# A nanobody against a bacterial SmtB repressor homolog

The target is a bacterial homolog of the transcriptional repressor SmtB. Its modelled binding site spans helices, the loops beside them and neighbouring strands.

Target sequence: MSDCQRPNRPESLPPEHIPRVEELQTVSVLFKQLSDASRLRIFWLLCHCEACGTELAGIVEMTPPAVAHHLRLLRSSHLLVSRREGKEVYYRAADTAQSQALHHMIEEMVEISCPRDGRR

Starting nanobody (VHH) sequence: QLQLVESGGGLVQPGGSLRLSCEASGFTVEDNIMYWYRQAPGKQRELVAFIDKDGFIVYADSVKGRFTISRDNAKNTVYLQMNSLRPEDTAIYYCVTVIERGGEYSRYWGKGTPVTVSS

All structures and binding outcomes here come from a prediction model, and none is measured. Residues are numbered sequentially along each chain, without an antibody numbering scheme. Each design makes one replacement in the parent sequence, meaning the best design so far, and the parent changes only where stated.

## The target's Cys49–Glu50 loop and its surroundings

F50Y adds a hydroxyl to binder Phe50, a CDR2 residue resting against target Leu45, His48 and Cys49. Our calculations indicate that F50Y strongly disfavors complex formation. No reliable pose emerges, but a reasonable inference is that this snug, largely nonpolar spot cannot accommodate the hydroxyl.

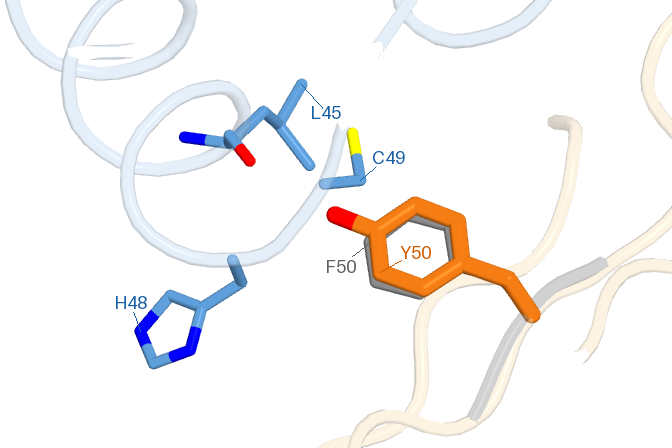
F50Y laid onto the parent's pose, with the old side chain gray, the new one orange, and target Leu45, His48 and Cys49 blue. In every panel, a dashed line is a polar contact in that particular model; some don't hold up in repeat predictions, and the text doesn't count them.

Y35N replaces binder Tyr35 in CDR1, which lies against target Cys49 and hydrogen-bonds to the Glu50 backbone. Flagging Y35N: predicted to be far looser than the parent sequence. The model cannot place this design with confidence. Asparagine can form hydrogen bonds, but is probably too short to reach the same partner.

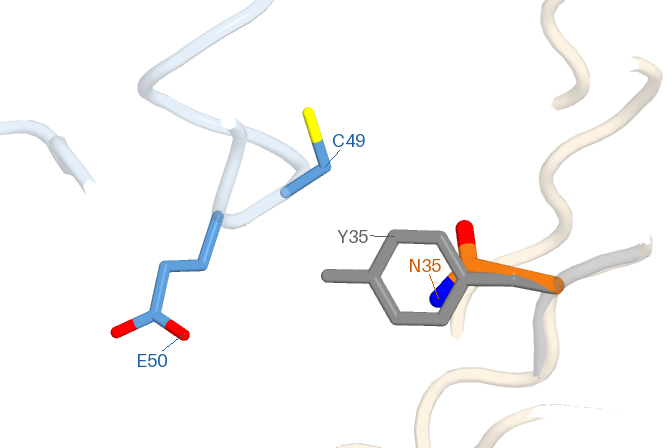
Y35N overlaid on the parent's pose beside target Cys49 and Glu50.

R107L changes binder Arg107 in CDR3. The arginine forms a salt bridge with target Glu50, hydrogen-bonds to that residue's backbone and leans on Glu85 and Tyr90, while its own backbone bonds to Glu85. Note on R107L: predicted binding drops sharply. There is no dependable pose, though leucine clearly lacks the charge and side-chain donors that seem to secure Glu50.

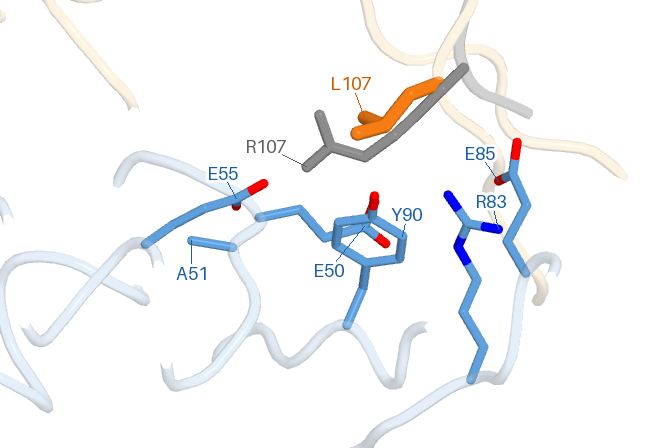
R107L on the parent's pose, near target Glu50, Arg83, Glu85 and Tyr90.

R107H puts histidine in place of the same arginine, the partner of target Glu50. Our calculations weigh heavily against complex formation for this design, and yield no trustworthy pose. Histidine is polar but shorter and mostly uncharged, so it is unlikely to reproduce the salt bridge.

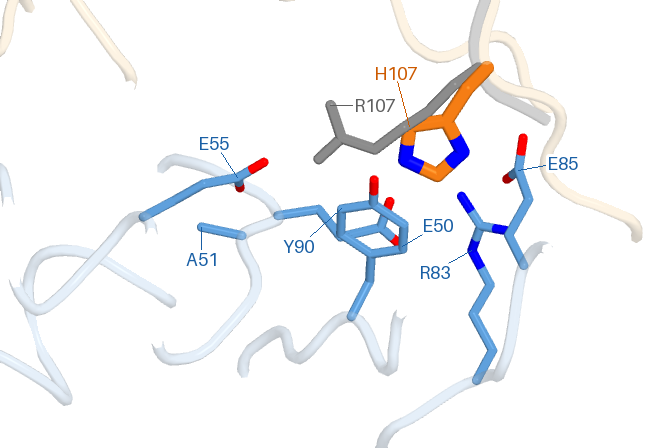
R107H on the parent's pose, near target Glu50, Glu85 and Tyr90.

Y35F keeps the binder ring that meets target Cys49 and removes the hydroxyl directed at the Glu50 backbone. Flagging Y35F: expected to bind much more loosely than the parent sequence. The complex has no convincing arrangement. Since only the hydroxyl differs, its hydrogen bond appears to be a major part of what Tyr35 supplies.

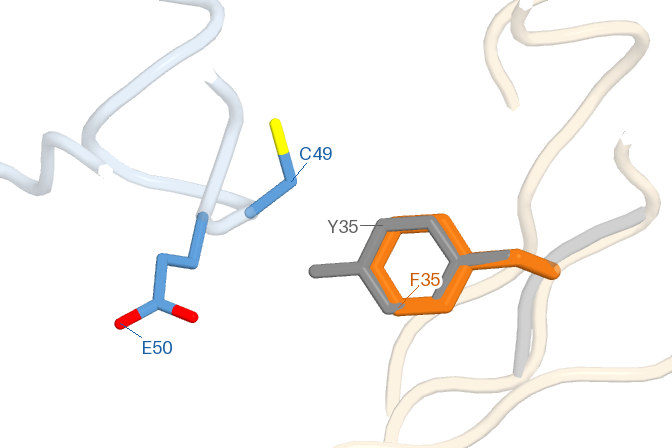
Y35F overlaid on the parent's pose beside target Cys49 and Glu50.

## The binder's CDR3 and CDR2 loops

S106P replaces binder Ser106 in CDR3, which only grazes target Arg83 and Glu85. Note on S106P: modelled binding goes down. Proline makes no consistent target contact, and neighbouring binder Arg107 loses its packing against Glu85. The more constrained backbone may shift the arginine, which would let a peripheral position affect a central one.

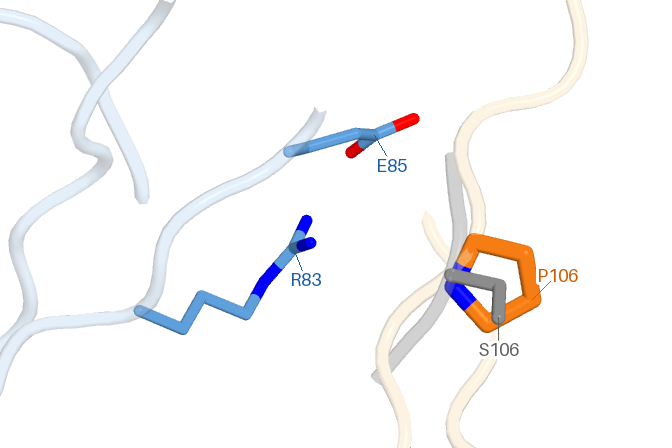
S106P with target Arg83 and Glu85.

F50D puts a carboxylate where binder Phe50 meets target Leu45, His48 and Cys49. Our calculations indicate that F50D makes complex formation far less favorable, with no credible pose. Losing the ring and burying a charge are both likely costs. Together with F50Y, this suggests a preference for a nonpolar side chain of phenylalanine's size.

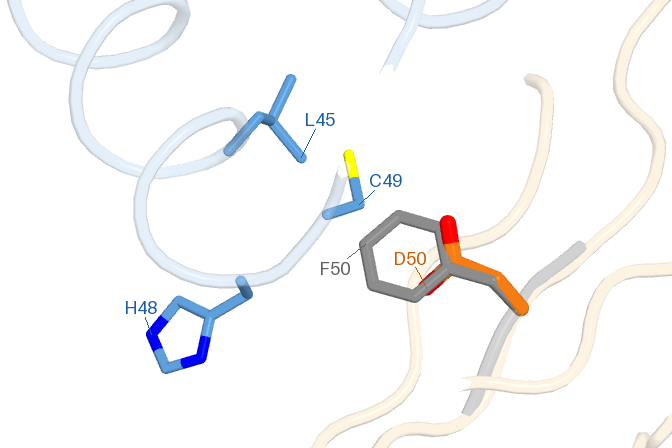
F50D on the parent's pose, with target Leu45, His48 and Cys49.

V98Y enlarges binder Val98, a CDR3 residue in faint contact with target Glu50 and Arg83. Flagging V98Y: computed to be far looser than the parent sequence. Its placement is too uncertain to read contacts from, but the large ring may crowd the region where binder Arg107 meets target Glu50.

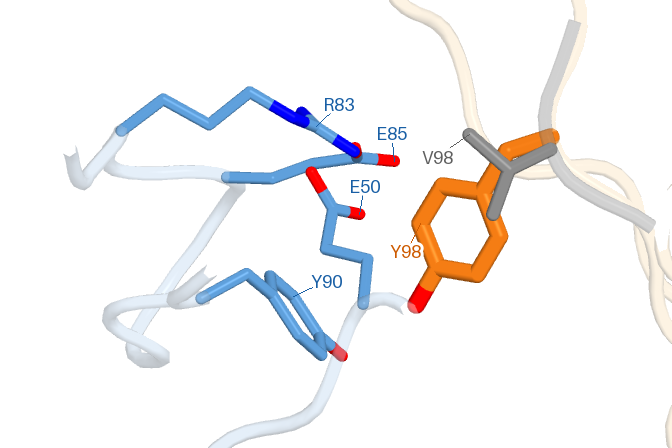
V98Y on the parent's pose, with target Glu50, Arg83, Glu85 and Tyr90.

R107W exchanges the binder arginine spanning target Glu50, Glu85 and Tyr90 for tryptophan. Note on R107W: predicted binding falls steeply, and no pose is reliable. A broad aromatic surface apparently cannot stand in for arginine's reach and positive charge, any more than leucine or histidine can.

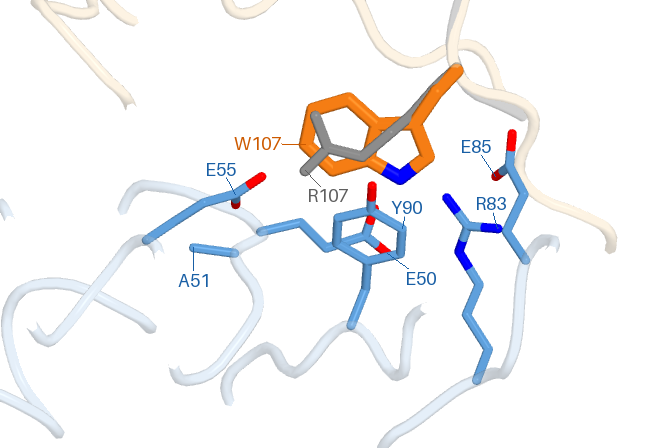
R107W on the parent's pose, near target Glu50, Glu85 and Tyr90.

D52H replaces binder Asp52 in CDR2, which hydrogen-bonds to target His48. Our calculations indicate that D52H strongly disfavors the complex. With the pose uncertain, one possible explanation is that a bulkier ring fits poorly so close to the target histidine.

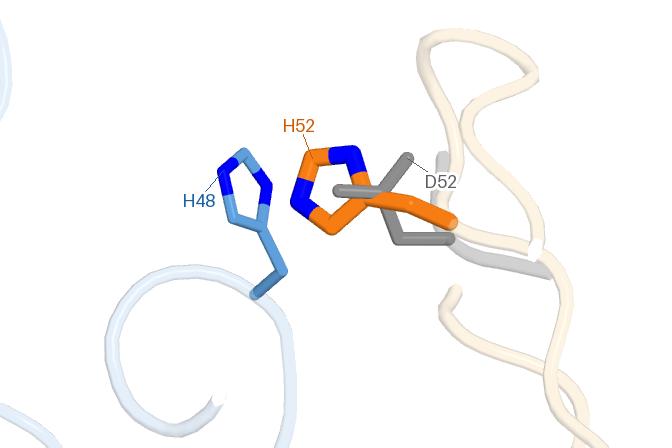
D52H beside target His48.

V98S puts a small polar residue where binder Val98 brushes target Glu50 and Arg83. Flagging V98S: probably indistinguishable from the parent sequence in predicted binding, so valine stays. Serine gains a hydrogen bond to Glu50, which may only repay the cost of taking both groups out of water.

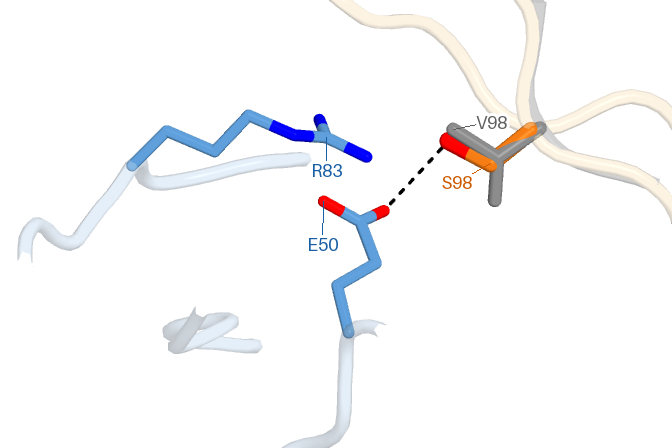
V98S with target Glu50 and Arg83.

## The binder's CDR1 and neighbouring CDR2

E30S removes a negative charge at binder Glu30, a CDR1 residue with no persistent target contact. Note on E30S: predicted binding goes up, and this design becomes the parent sequence. Ser30 has no persistent contact either, so the contacts do not explain the gain. An effect on loop shape or longer-range electrostatics is possible.

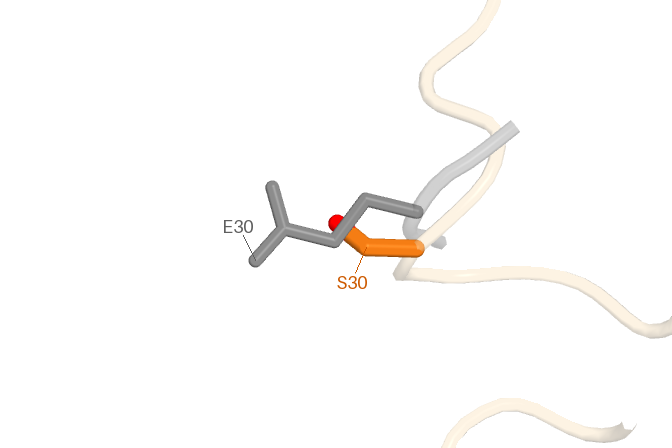
E30S, with no target residue close enough to be drawn.

Y35R, made on the parent carrying E30S, replaces the binder tyrosine that engages target Cys49 and the Glu50 backbone. Our calculations indicate that Y35R greatly hinders complex formation, leaving no dependable pose. Arginine offers length and hydrogen-bond donors, so the position probably depends on tyrosine's particular geometry, a hydroxyl held out on a rigid ring.

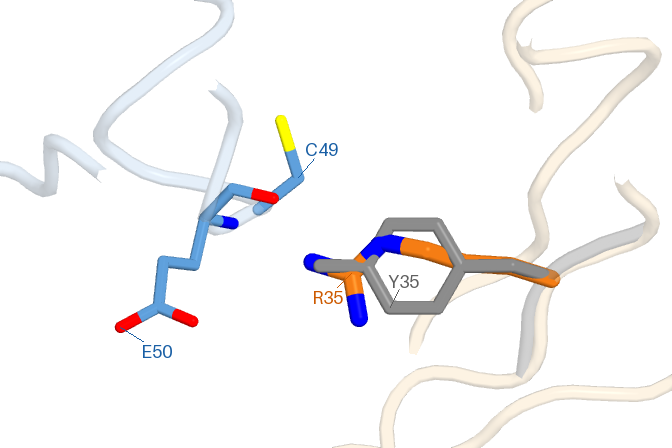
Y35R overlaid on the parent's pose beside target Cys49 and Glu50.

D52A removes the binder carboxylate that bonds to target His48. Flagging D52A: predicted to be looser than the parent sequence. Alanine scarcely reaches His48, and binder Tyr35 loses its packing against target Cys49. The missing hydrogen bond may have helped seat the adjacent contacts too.

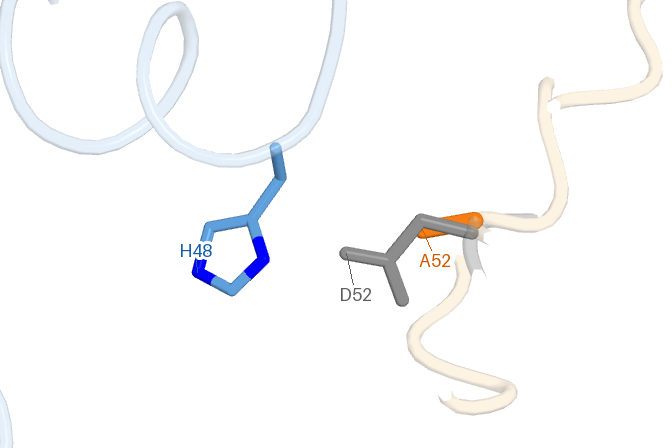
D52A beside target His48.

I33M lengthens binder Ile33, a CDR1 residue lying against target Cys49. Note on I33M: computed binding goes down. Methionine still touches Cys49, so the contacts give no clear cause. A flexible, unbranched chain may fit less well here than a compact, branched one.

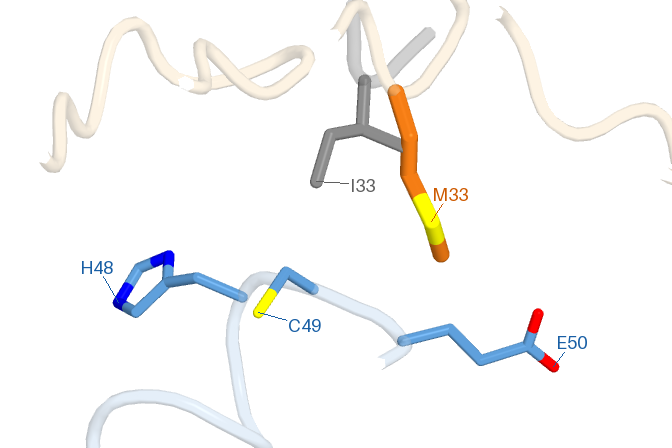
I33M with target His48, Cys49 and Glu50.

## Around target His48 and Glu50

F56N replaces binder Phe56 in CDR2, whose ring rests on target Trp44 and His48. Our calculations indicate that F56N favors complex formation, and it joins E30S in the parent sequence. Asn56 hydrogen-bonds to His48. Relative to the previous parent, binder Phe50 also gains contact with target Leu45, and binder Val58 with target Trp44. The smaller side chain may let CDR2 settle closer to the helix while giving the histidine a polar partner.

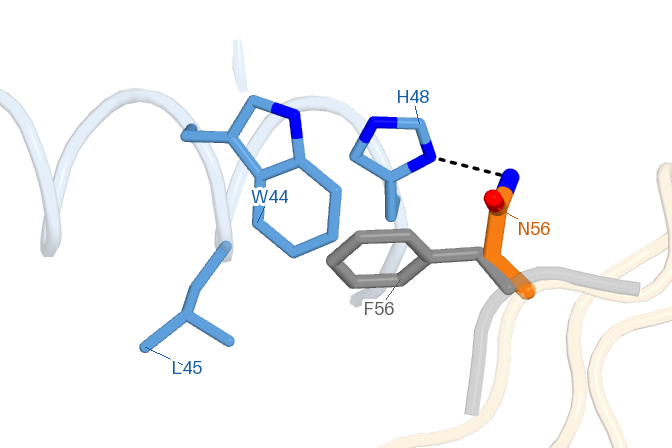
F56N with target Trp44, Leu45 and His48.

D52S changes binder Asp52, which now shares target His48 with binder Asn56 as a hydrogen-bond partner. Flagging D52S: predicted to bind about as well as the parent sequence, so aspartate stays. Serine touches His48 without the hydrogen bond, and Asn56 gains contact with target Trp44. A small polar residue may suffice once Asn56 is present, although the alanine and histidine designs lack Asn56 and are not directly comparable.

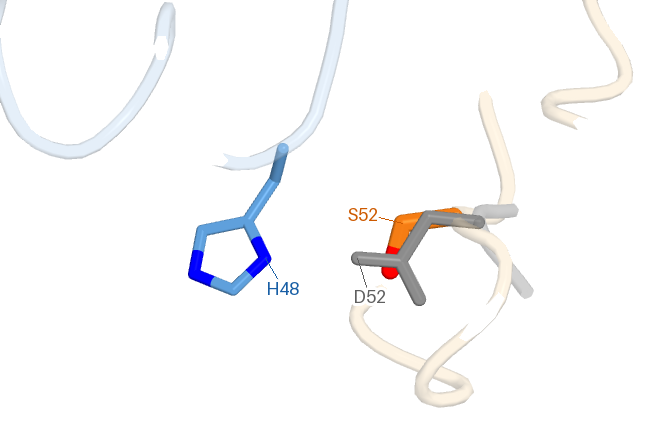
D52S beside target His48.

I33T swaps the binder isoleucine that contacts target Cys49 for threonine. Note on I33T: predicted binding rises, and the replacement is carried forward. Thr33 hydrogen-bonds to the backbone of target His48. Binder Asn56 gains contact with target Trp44, and binder Asp61 forms a backbone-to-backbone hydrogen bond with target Gly58. Threonine probably suits the position because it keeps the branching that methionine lacks and adds a hydroxyl within reach of the target backbone.

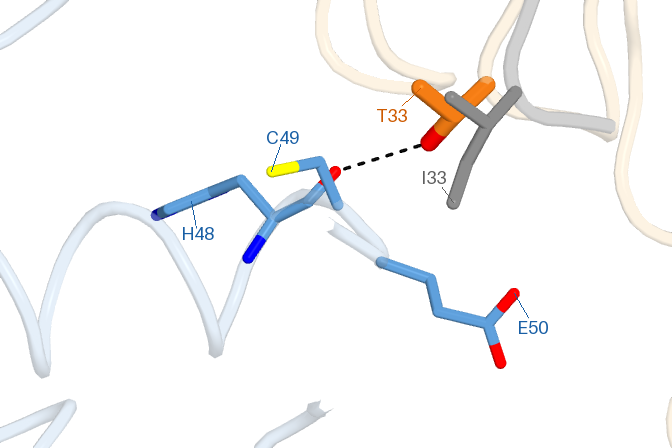
I33T with target His48, Cys49 and Glu50.

V98K introduces a positive charge at binder Val98, which in this parent sits against target Glu50. Our calculations indicate that V98K strongly disfavors complex formation, with no trustworthy pose. Although lysine could pair with Glu50, binder Arg107 already does so and target Arg83 is nearby. Given the tyrosine and serine results, limited space is a likely reason, perhaps compounded by charge repulsion.

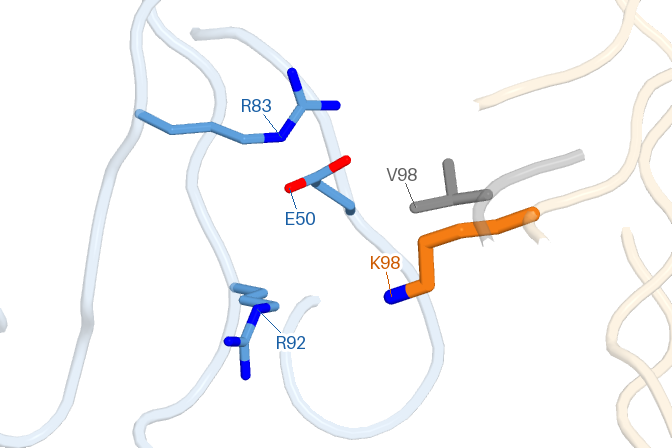
V98K with target Glu50, Arg83 and Arg92.

## The whole interface

The best design is E30S+I33T+F56N. Its predicted binding ranks far above that of the starting sequence, and its interface is modelled with moderate confidence.

Final sequence: QLQLVESGGGLVQPGGSLRLSCEASGFTVSDNTMYWYRQAPGKQRELVAFIDKDGNIVYADSVKGRFTISRDNAKNTVYLQMNSLRPEDTAIYYCVTVIERGGEYSRYWGKGTPVTVSS

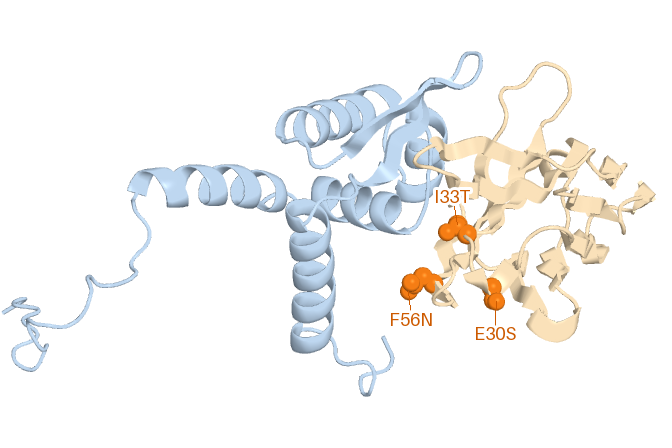
The final complex, with the target pale blue, the binder pale orange and the side chains of E30S+I33T+F56N as orange spheres.

The predictions favor a binder built around the target's His48–Glu50 stretch, with three binder positions appearing to carry the interface. Position 35 calls for tyrosine, with its ring on target Cys49 and its hydroxyl at the Glu50 backbone. Position 50 calls for phenylalanine against target Leu45, His48 and Cys49. Position 107 calls for arginine, which engages both the charge and the backbone of target Glu50.

Around target His48, the predictions favor compact polar side chains on the binder: threonine at 33, asparagine at 56, and aspartate at 52, where serine does about as well alongside Asn56. Serine is preferred to glutamate at binder position 30, for reasons the contacts do not reveal. Further modelled contacts join binder Tyr37 and Leu47 to target Glu55, binder Val58 to target Trp44, Leu45 and Ile59, and binder Tyr105 to target Arg83 and Arg92, but no design tests these positions.

The changes to avoid, on these predictions, are losing the tyrosine at 35 or the arginine at 107, adding polarity at 50, and placing methionine at 33, alanine or histidine at 52, or proline at 106. Binder position 98 is best kept small, as valine or serine, even though the target's nearby Glu50 might seem to invite a lysine.